Designing a minibinder against an N-acetyltransferase: one change after another

The target is aminoalkylphosphonate N-acetyltransferase from Actinomycetes, an enzyme that, as its name says, moves an acetyl group onto aminoalkylphosphonates. The sequence used here may be one domain of it.

Target sequence: MKIIDLEPGDPRLTDDLLPVLTELRPHLTEELFAEIYGEGHAQGLRFTAAYGDDGTCVGAAGWRVVVNTSAVRKLYVDDLVTAATARSTGVGHALLAHLEGHARAAGCTSLNLDSGTHRTDAHRFYFRERMAVTAFNFDKRLD

The binder is an 83-residue minibinder. Each candidate below alters the best design so far, and a change is carried forward only when the candidate replaces that design.

Starting design: MEELLKEAEEVAEQVKGYPKDIQGLMKGSFFQKVMDYLVDEKGRSEDEVDELVDEYFDKLKKKVKEGMTKKEFKQLIKDMLNQ

Computed backbone of the complex, before any changes:
């Protein structure tokens, strides 16, 4: 398994990562993704792809280092996706381990994420990764 | 073990009155402490404890749907720790 951070403009973003990412984010198009990463990269947004031994992209992560008053410095995981064809093969663990490496190198003291309240299989995975629920996310739509 | 069972009871009490899905989430979150104990303190294999967590997460989900009591959660954790 090979794990690669992808910079804006890398063709593997649309060829390899985006198809996996859309399993979690079905609203994404190539154009919308490019707009998001173009703006978000300057704000710290990063994307990482995992490749299986056959060279197929089997996982995707979106993440950023956040500095704020509550965490001081943390790595926030925006997206963590294993391709449906590669689930239960250790891809999610390998992606988290890679991001923990980034977090430690950046001086973060925590890594966290939000997960929808009904994503039970994801919650099971996060608990196995020794993560715990420490807060609730409260959302208000502004449409 | 006794400390961990006391903490399990406290978690179950703290989430009383929440919707069942939130109760299940908070009770499932306690498995992180069970992993810390079994792997770090008792020296169990991470692979074995991962499988144990998968099994007991399924049991937890089912029991929470049925209306899991504080005593039932404590017993589930005790059973898990004795595997």
């Amino acid at each position: 398994m090979k794990i690669i951070d992808l910079e804006p403009g890398d063709p593997r973003l649309t060829d390899d990562l985006l198809p996996v990412l859309t399993e979690l984010r079905p609203h994404l198009t190539e154009e919308l993704f490019a707009e998001i990463y173009g703006e978000g990269h300057a704000q710290g947004l990063r994307f990482t792809a995992a490749y299986g031994d056959d060279g197929t992209c089997v996982g995707a992560a979106g993440w950023r280092v956040v500095v704020n008053t509550s965490a001081v410095r943390k790595l926030y995981v925006d997206d963590l996706v294993t391709a449906a064809t590669a689930r239960s093969t250790g891809v999610g663990h390998a992606l988290l381990a890679h991001l923990e490496g980034h977090a430690r190198a950046a001086g973060c003291t925590s890594l966290n994420l939000d997960s929808g309240t009904h994503r039970t299989d994801a919650h099971r995975f996060y608990f196995r990764e020794r993560m715990a629920v420490t807060a609730f996310n409260f959302d208000k739509r502004l449409d | 073990m006794e400390e961990l069972l006391k903490e399990a009871e406290e978690v179950a009490e703290q989430v009383k009155g929440y919707p069942k899905d939130i109760q299940g989430l908070m009770k499932g979150s306690f498995f992180q402490k069970v992993m810390d104990y079994l792997v770090d303190e008792k020296g169990r294999s991470e692979d074995e404890v991962d499988e144990l967590v998968d099994e007991y997460f399924d049991k937890l989900k089912k029991k929470v749907k049925e209306g899991m009591t504080k005593k039932e959660f404590k017993q589930l954790i005790k059973d898990m720790l004795n595997q």

Everything here, structures and shifts in binding alike, is computed; nothing has been measured in a laboratory.

The starting design lays two helices against a patch of the target that is both greasy and strongly positive. From the binder's helix 2, I22, L25, M26 and S29 meet the target's H123, F127, V133 and F136, with Y18 in the preceding loop also touching F136. Further along that helix, D36 and D40 form salt bridges with the target's R130. From helix 3, E46 pairs with R130, D50 with R128, D54 with both R124 and R128, and D58 with R124. Between these acids, V53 rests on R128, and F57 on R124 and F127.

1. Problem: V39 sits in the binder's helix 2 and leans on the target's R130. What happens with V39T, which keeps a similar size but adds a hydroxyl group?
Solution: The change is predicted to be tolerated, with no clear shift in affinity, so the best design so far stays as it was. T39 has no reliably modelled position. The likely reason is that the two side chains are close in size and the original contact was a modest one.

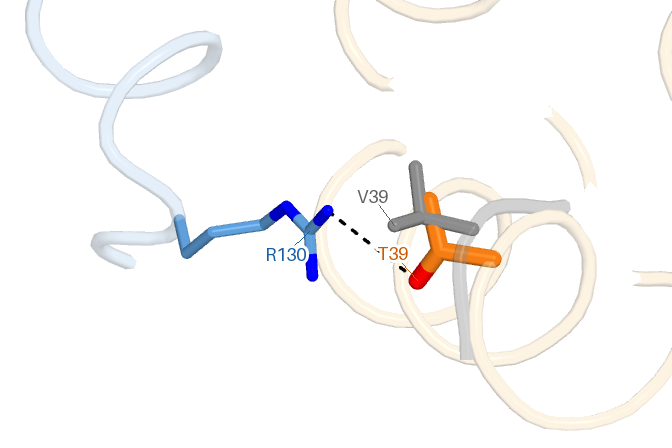
V39T beside the target's R130, with the old side chain in gray, the new one in orange and the target in blue. Throughout, dashed lines are the polar contacts of just the one model drawn; the text counts only contacts that most of the models share.

2. Problem: G28, also in helix 2, has only a slight contact with the target's F127. Can a longer, polar side chain find more to do there, as in G28Q?
Solution: Predicted affinity is essentially unchanged, and the starting design remains the one to beat. The model does not place Q28 with confidence, so no new contact can be claimed. With so little contact at this position to begin with, there was probably little to lose.

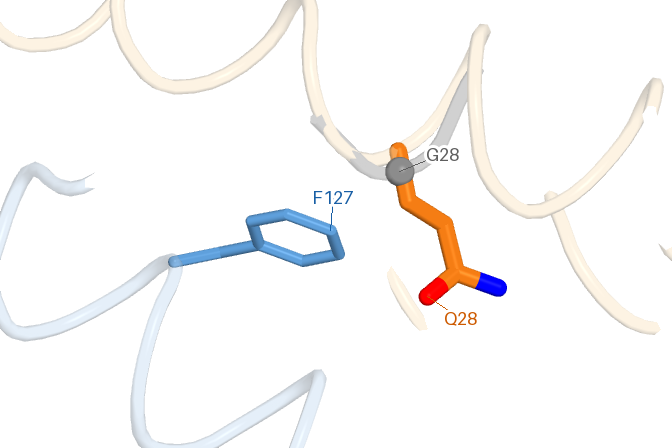
G28Q near the target's F127.

3. Problem: D36 in helix 2 makes a salt bridge with the target's R130. D36E keeps the negative charge and lengthens the side chain. Does the pairing survive?
Solution: This candidate is expected to be a weaker binder, and D36 is kept. The model gives E36 no dependable position, so the original salt bridge can't be counted on. Charge is the same in both, which suggests that the length of the side chain matters here.

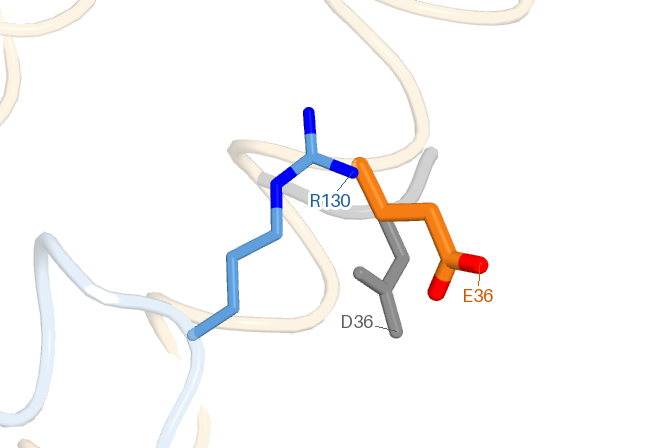
D36E facing the target's R130.

4. Problem: M35, next door in helix 2, lies against the target's R128. How does M35H, which swaps a flexible, greasy side chain for a polar ring, compare?
Solution: Predicted affinity is lower, and the change is dropped. H35 is not confidently placed, so its contacts are unknown. One plausible reason is the loss of methionine's hydrophobic surface.

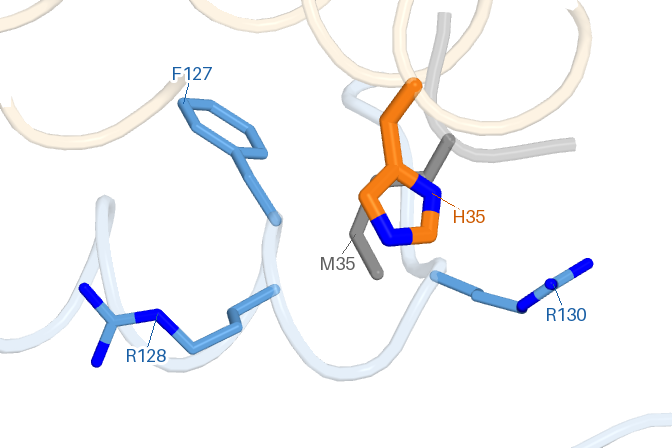
M35H near the target's F127, R128 and R130.

5. Problem: F57 in helix 3 covers the target's R124 and F127. F57Y keeps the aromatic ring and adds a hydroxyl group. Does the extra polar group help or hinder?
Solution: The change is predicted to be advantageous, and F57Y joins the best design so far. Y57 still covers R124 and F127, and its side chain now hydrogen-bonds to the backbone of the target's T120. Elsewhere, D50 loses its salt bridge with R128. The added hydrogen bond probably outweighs that loss.

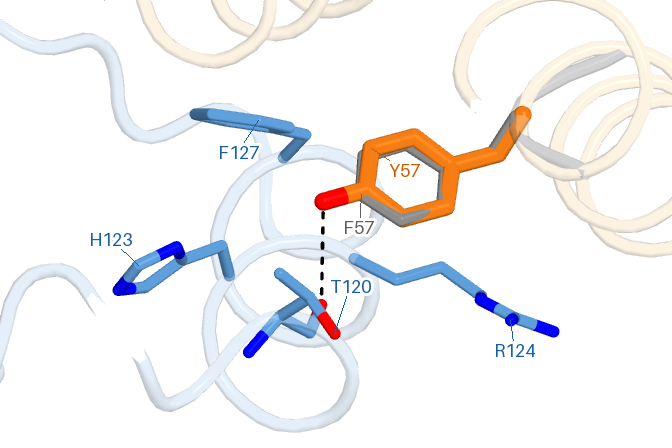
F57Y among the target's T120, H123, R124 and F127.

6. Problem: V53, one turn before Y57 in helix 3, touches only the target's R128. V53F puts a large aromatic ring in its place. Is there room, and is there anything to gain?
Solution: Predicted affinity increases by a large margin, and V53F is carried forward. F53 reaches R124, F127 and R128 together. Around it, the binder's L25 now meets F127, M35 shifts to R130, and Q32 hydrogen-bonds to the backbone of R130, while M26 loses F136, and V39 and D40 lose R130. The likely gain is surface: a broad ring can cover several target side chains where valine covered one.

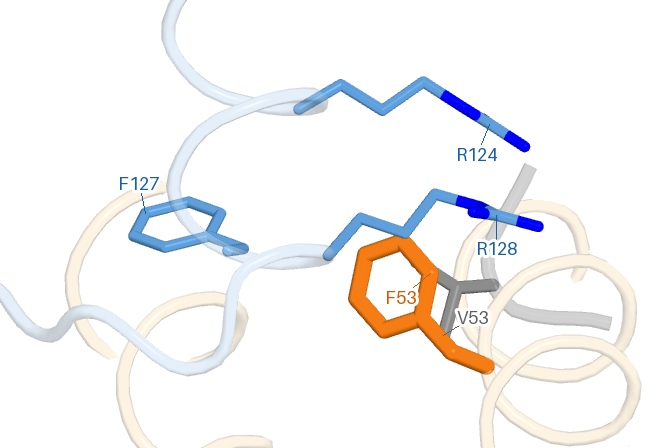
V53F against the target's R124, F127 and R128.

7. Problem: L25 in helix 2 now sits against the target's H123 and F127. L25Q is similar in length but polar. Can a hydrogen bond stand in for greasy contact?
Solution: The modelled interaction gets weaker, and L25 stays. Q25 does hydrogen-bond to H123 and remains against it, but contact with F127 is gone. A polar side chain is probably a poor partner for that phenylalanine, and the new bond doesn't appear to make up for it.

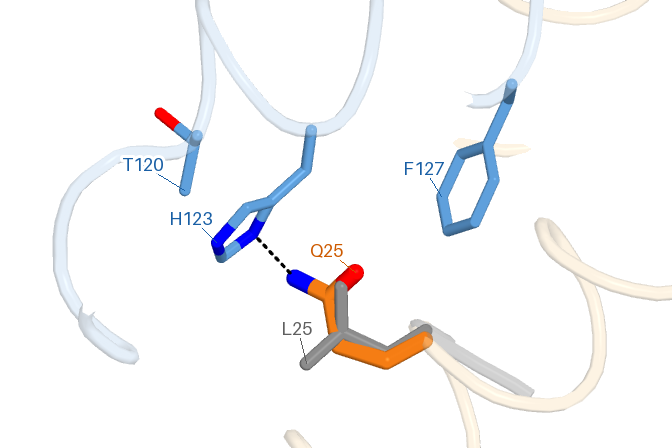
L25Q near the target's T120, H123 and F127.

8. Problem: S29 in helix 2 is small. It nestles against the target's F127 and V133, and its side chain hydrogen-bonds to the backbone of V133. With hydrophobic residues so close, how does S29F fare?
Solution: The change is predicted to be severely damaging, and S29 is kept. F29 has no trustworthy position in the model. Phenylalanine is far bulkier and cannot make serine's side-chain hydrogen bond; either could explain the drop.

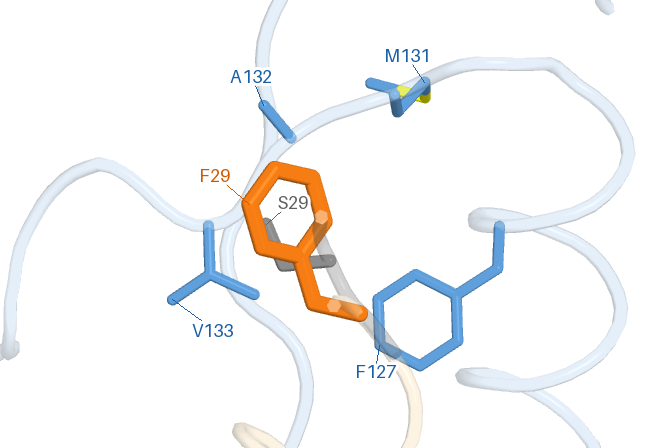
S29F near the target's F127, M131, A132 and V133.

9. Problem: F53 touches the target's R124, F127 and R128. Is an aromatic ring needed there, or would a branched greasy side chain do, as in F53I?
Solution: Predicted affinity falls sharply, and F53 stays. I53 touches only R128, much as the original valine did. L25 loses F127, Q32 loses its bond to the backbone of R130, and D50 loses R128. Some contacts appear in exchange: M26 with F136, D40 with R130, and Y57 with the backbone of T120. They don't seem to compensate for the smaller side chain's lost reach.

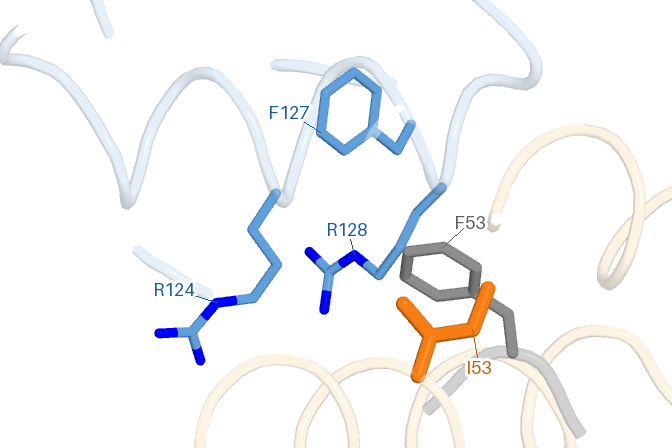
F53I against the target's R124, F127 and R128.

10. Problem: E46, at the start of helix 3's contacts, makes a salt bridge with the target's R130. E46L removes the charge and offers a greasy side chain instead. How much does that salt bridge count for?
Solution: Very little, by this prediction: affinity is about the same, and the best design so far is unchanged. L46 has only a faint contact with R130. Other binder residues also engage that arginine, which may be why the loss is tolerated.

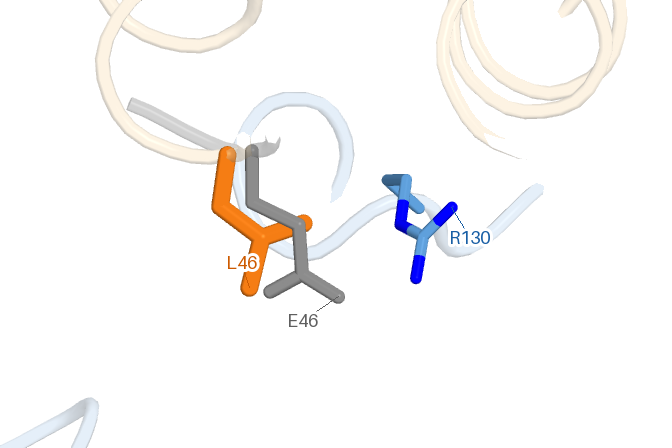
E46L near the target's R130.

11. Problem: Two positions change together in L25N + D54Y. L25 lies against the target's H123 and F127, while D54 holds salt bridges with R124 and R128. What happens when a greasy contact becomes polar and an acid becomes an uncharged aromatic?
Solution: This candidate is expected to be a far weaker binder, and neither change is kept. Neither new side chain is confidently placed. The pair gives up hydrophobic surface and negative charge at once, but this test cannot divide the blame between them.

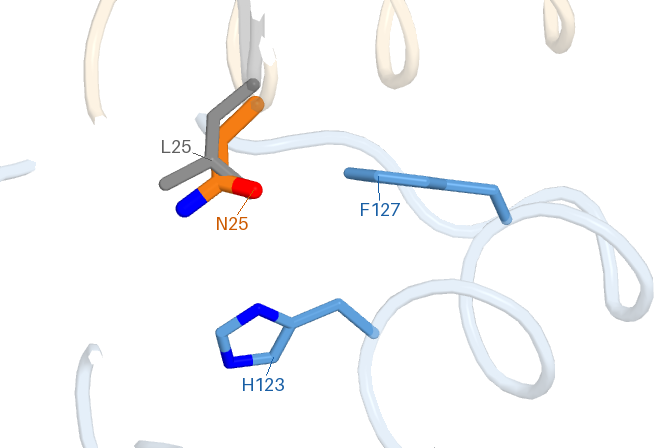
L25N, one of the two changes, near the target's H123 and F127.

12. Problem: D54Q changes that acid alone. Glutamine can still hydrogen-bond but carries no charge. Is that enough in front of the target's R124 and R128?
Solution: It is not expected to be: predicted affinity is much lower, and D54 stays. Q54 hydrogen-bonds to R124, but both salt bridges are gone. S29 picks up contact with A132, while Q32 loses its bond to the backbone of R130. The missing negative charge between two arginines is the likeliest cause.

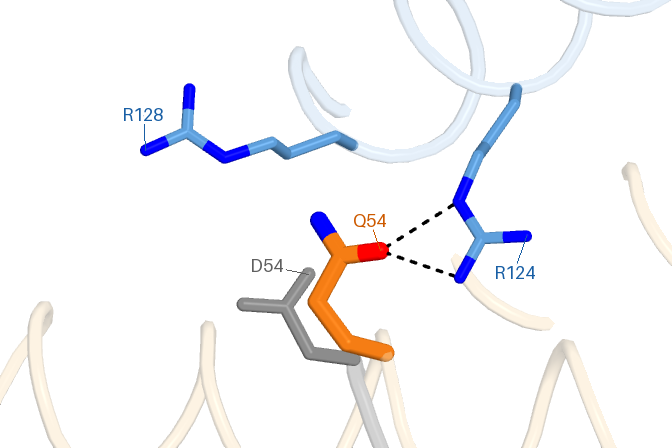
D54Q between the target's R124 and R128.

13. Problem: D36E + Y57W combines a longer acid at D36, which pairs with the target's R130, with a larger aromatic at Y57, which covers R124 and F127. How does the pair do in the improved design?
Solution: The modelled interaction weakens, and both changes are dropped. W57 still covers R124 and F127, but E36 keeps no lasting contact with the target. D50 gains a salt bridge with R130, while D58 loses R124 and Q32 loses the backbone of R130. D36E also lowered the prediction by itself in the starting design, so it may contribute here; the effect of Y57W alone remains unknown.

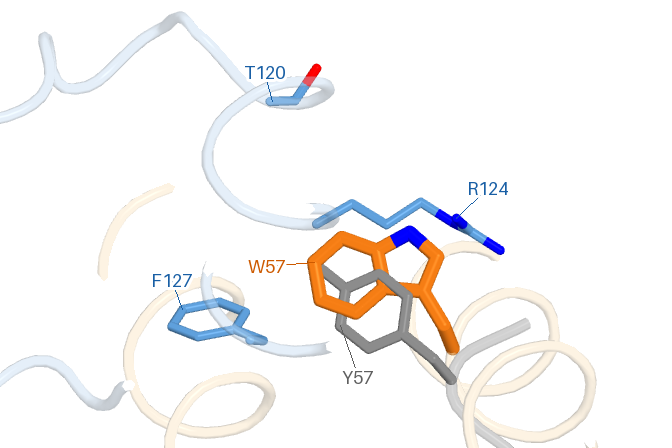
Y57W, one of the two changes, near the target's T120, R124 and F127.

14. Problem: E46 comes up again, with its salt bridge to the target's R130. E46A trims the side chain almost entirely. Does anything depend on it?
Solution: Apparently not much. The change is predicted to be neutral, and E46 remains. A46 makes no lasting contact with the target, which again suggests that this salt bridge adds little to the predicted affinity.

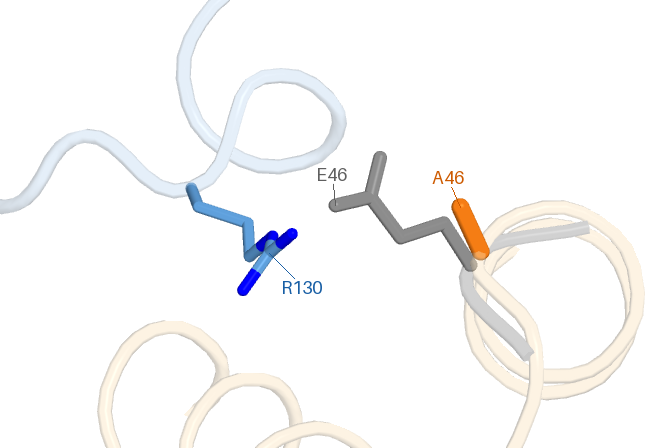
E46A near the target's R130.

15. Problem: D36V + K61E removes one acid and adds another. D36 pairs with the target's R130, while K61, near the end of helix 3's contacts, has no lasting contact with the target. What does the exchange do?
Solution: Predicted affinity is higher, and both changes are carried forward. V36 makes no lasting contact, but E61 forms a salt bridge with R124. D50 gains one with R130, and D54 trades its salt bridge with R124 for a hydrogen bond from its own backbone. The new acid facing an arginine is a reasonable explanation, though the two changes were never separated.

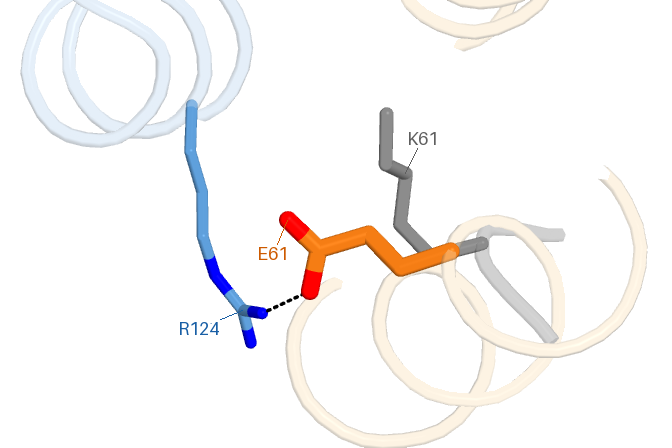
K61E, one of the two changes, facing the target's R124.

16. Problem: E46D keeps the charge at position 46 but shortens the side chain. Does the salt bridge with the target's R130 hold, and does it matter?
Solution: The salt bridge holds, and the predicted affinity barely moves, so the best design so far stands. Since leucine and alanine were also tolerated here, the position seems undemanding about both charge and size.

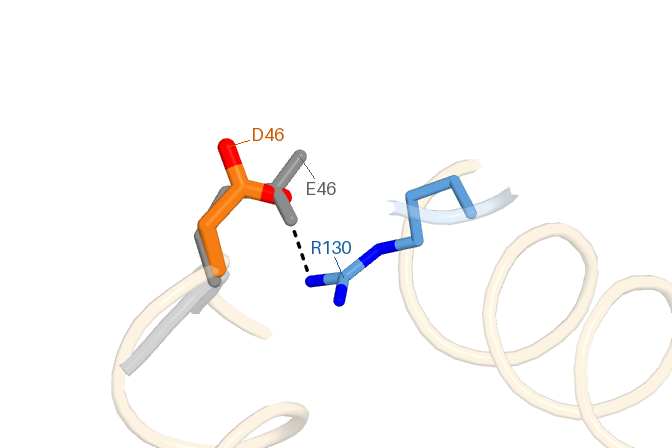
E46D near the target's R130.

17. Problem: F53 covers the target's R124, F127 and R128. F53K offers a long side chain too, but a positively charged one. Can length replace the ring?
Solution: The candidate is predicted to bind far more weakly, and F53 is kept. K53 is not reliably placed. A positive charge facing a cluster of arginines is likely to be repelled, and the aromatic surface is lost as well.

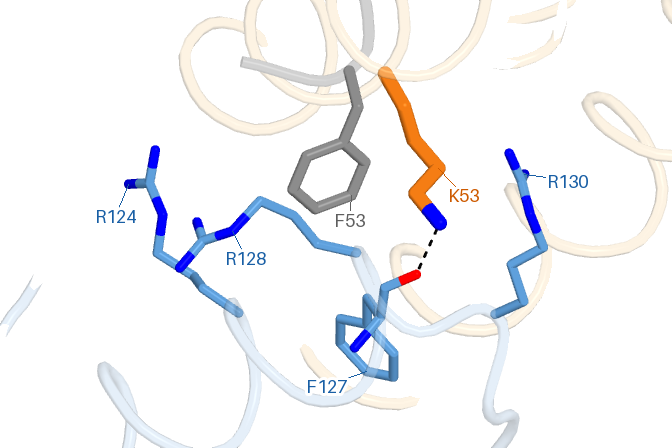
F53K among the target's R124, F127, R128 and R130.

18. Problem: E61 makes a salt bridge with the target's R124 from within helix 3. E61P removes the charge and puts a proline in the helix. Can the design absorb that?
Solution: The change is predicted to be highly damaging, and E61 stays. The model offers no dependable position for P61. Proline tends to disrupt helices and carries no charge, so either effect could be responsible.

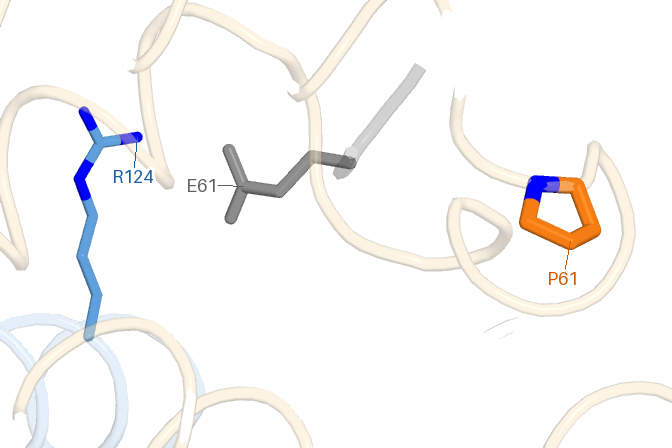
E61P, laid onto the earlier design's pose, near the target's R124.

The overall best is therefore the design carrying V53F, F57Y, D36V and K61E, and its predicted affinity is far higher than the starting design's.

Final design: MEELLKEAEEVAEQVKGYPKDIQGLMKGSFFQKVMVYLVDEKGRSEDEVDELFDEYYDKLEKKVKEGMTKKEFKQLIKDMLNQ

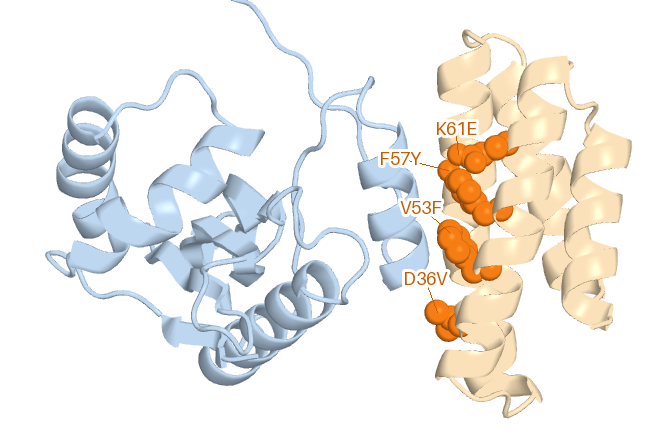
The whole final complex, with the target in pale blue, the binder in pale orange and the side chains that differ from the start as orange spheres.

What this target wants from a binder

The predictions favor a binder that answers both sides of this patch: greasy contact for F127, V133 and F136, and negative charge for R124, R128 and R130.

Helix 3 carries the clearest preferences. Position 53 wants a phenylalanine; valine, isoleucine and lysine all did worse. Position 54 wants an acid, since glutamine's hydrogen bond was no substitute. Position 57 favors tyrosine over phenylalanine, although its bond to T120 is absent from the final model, so the reason is less certain than the preference. An acid at 61 looks useful beside R124, but it was only tested together with D36V.

In helix 2, position 25 favors leucine over glutamine, and position 29 favors a small serine over phenylalanine. Methionine beat histidine at 35. Position 36 is subtler: aspartate did better than glutamate in the starting design, yet valine was accepted alongside K61E. Positions 28, 39 and 46 tolerated what was tried, which makes them candidates for adjusting other properties.

The predictions advise against positive charge facing the arginines, bulk at 29, a polar side chain at 25 and proline within helix 3. They also suggest that salt bridges are not equal: D54 seems to matter greatly, E46 hardly at all.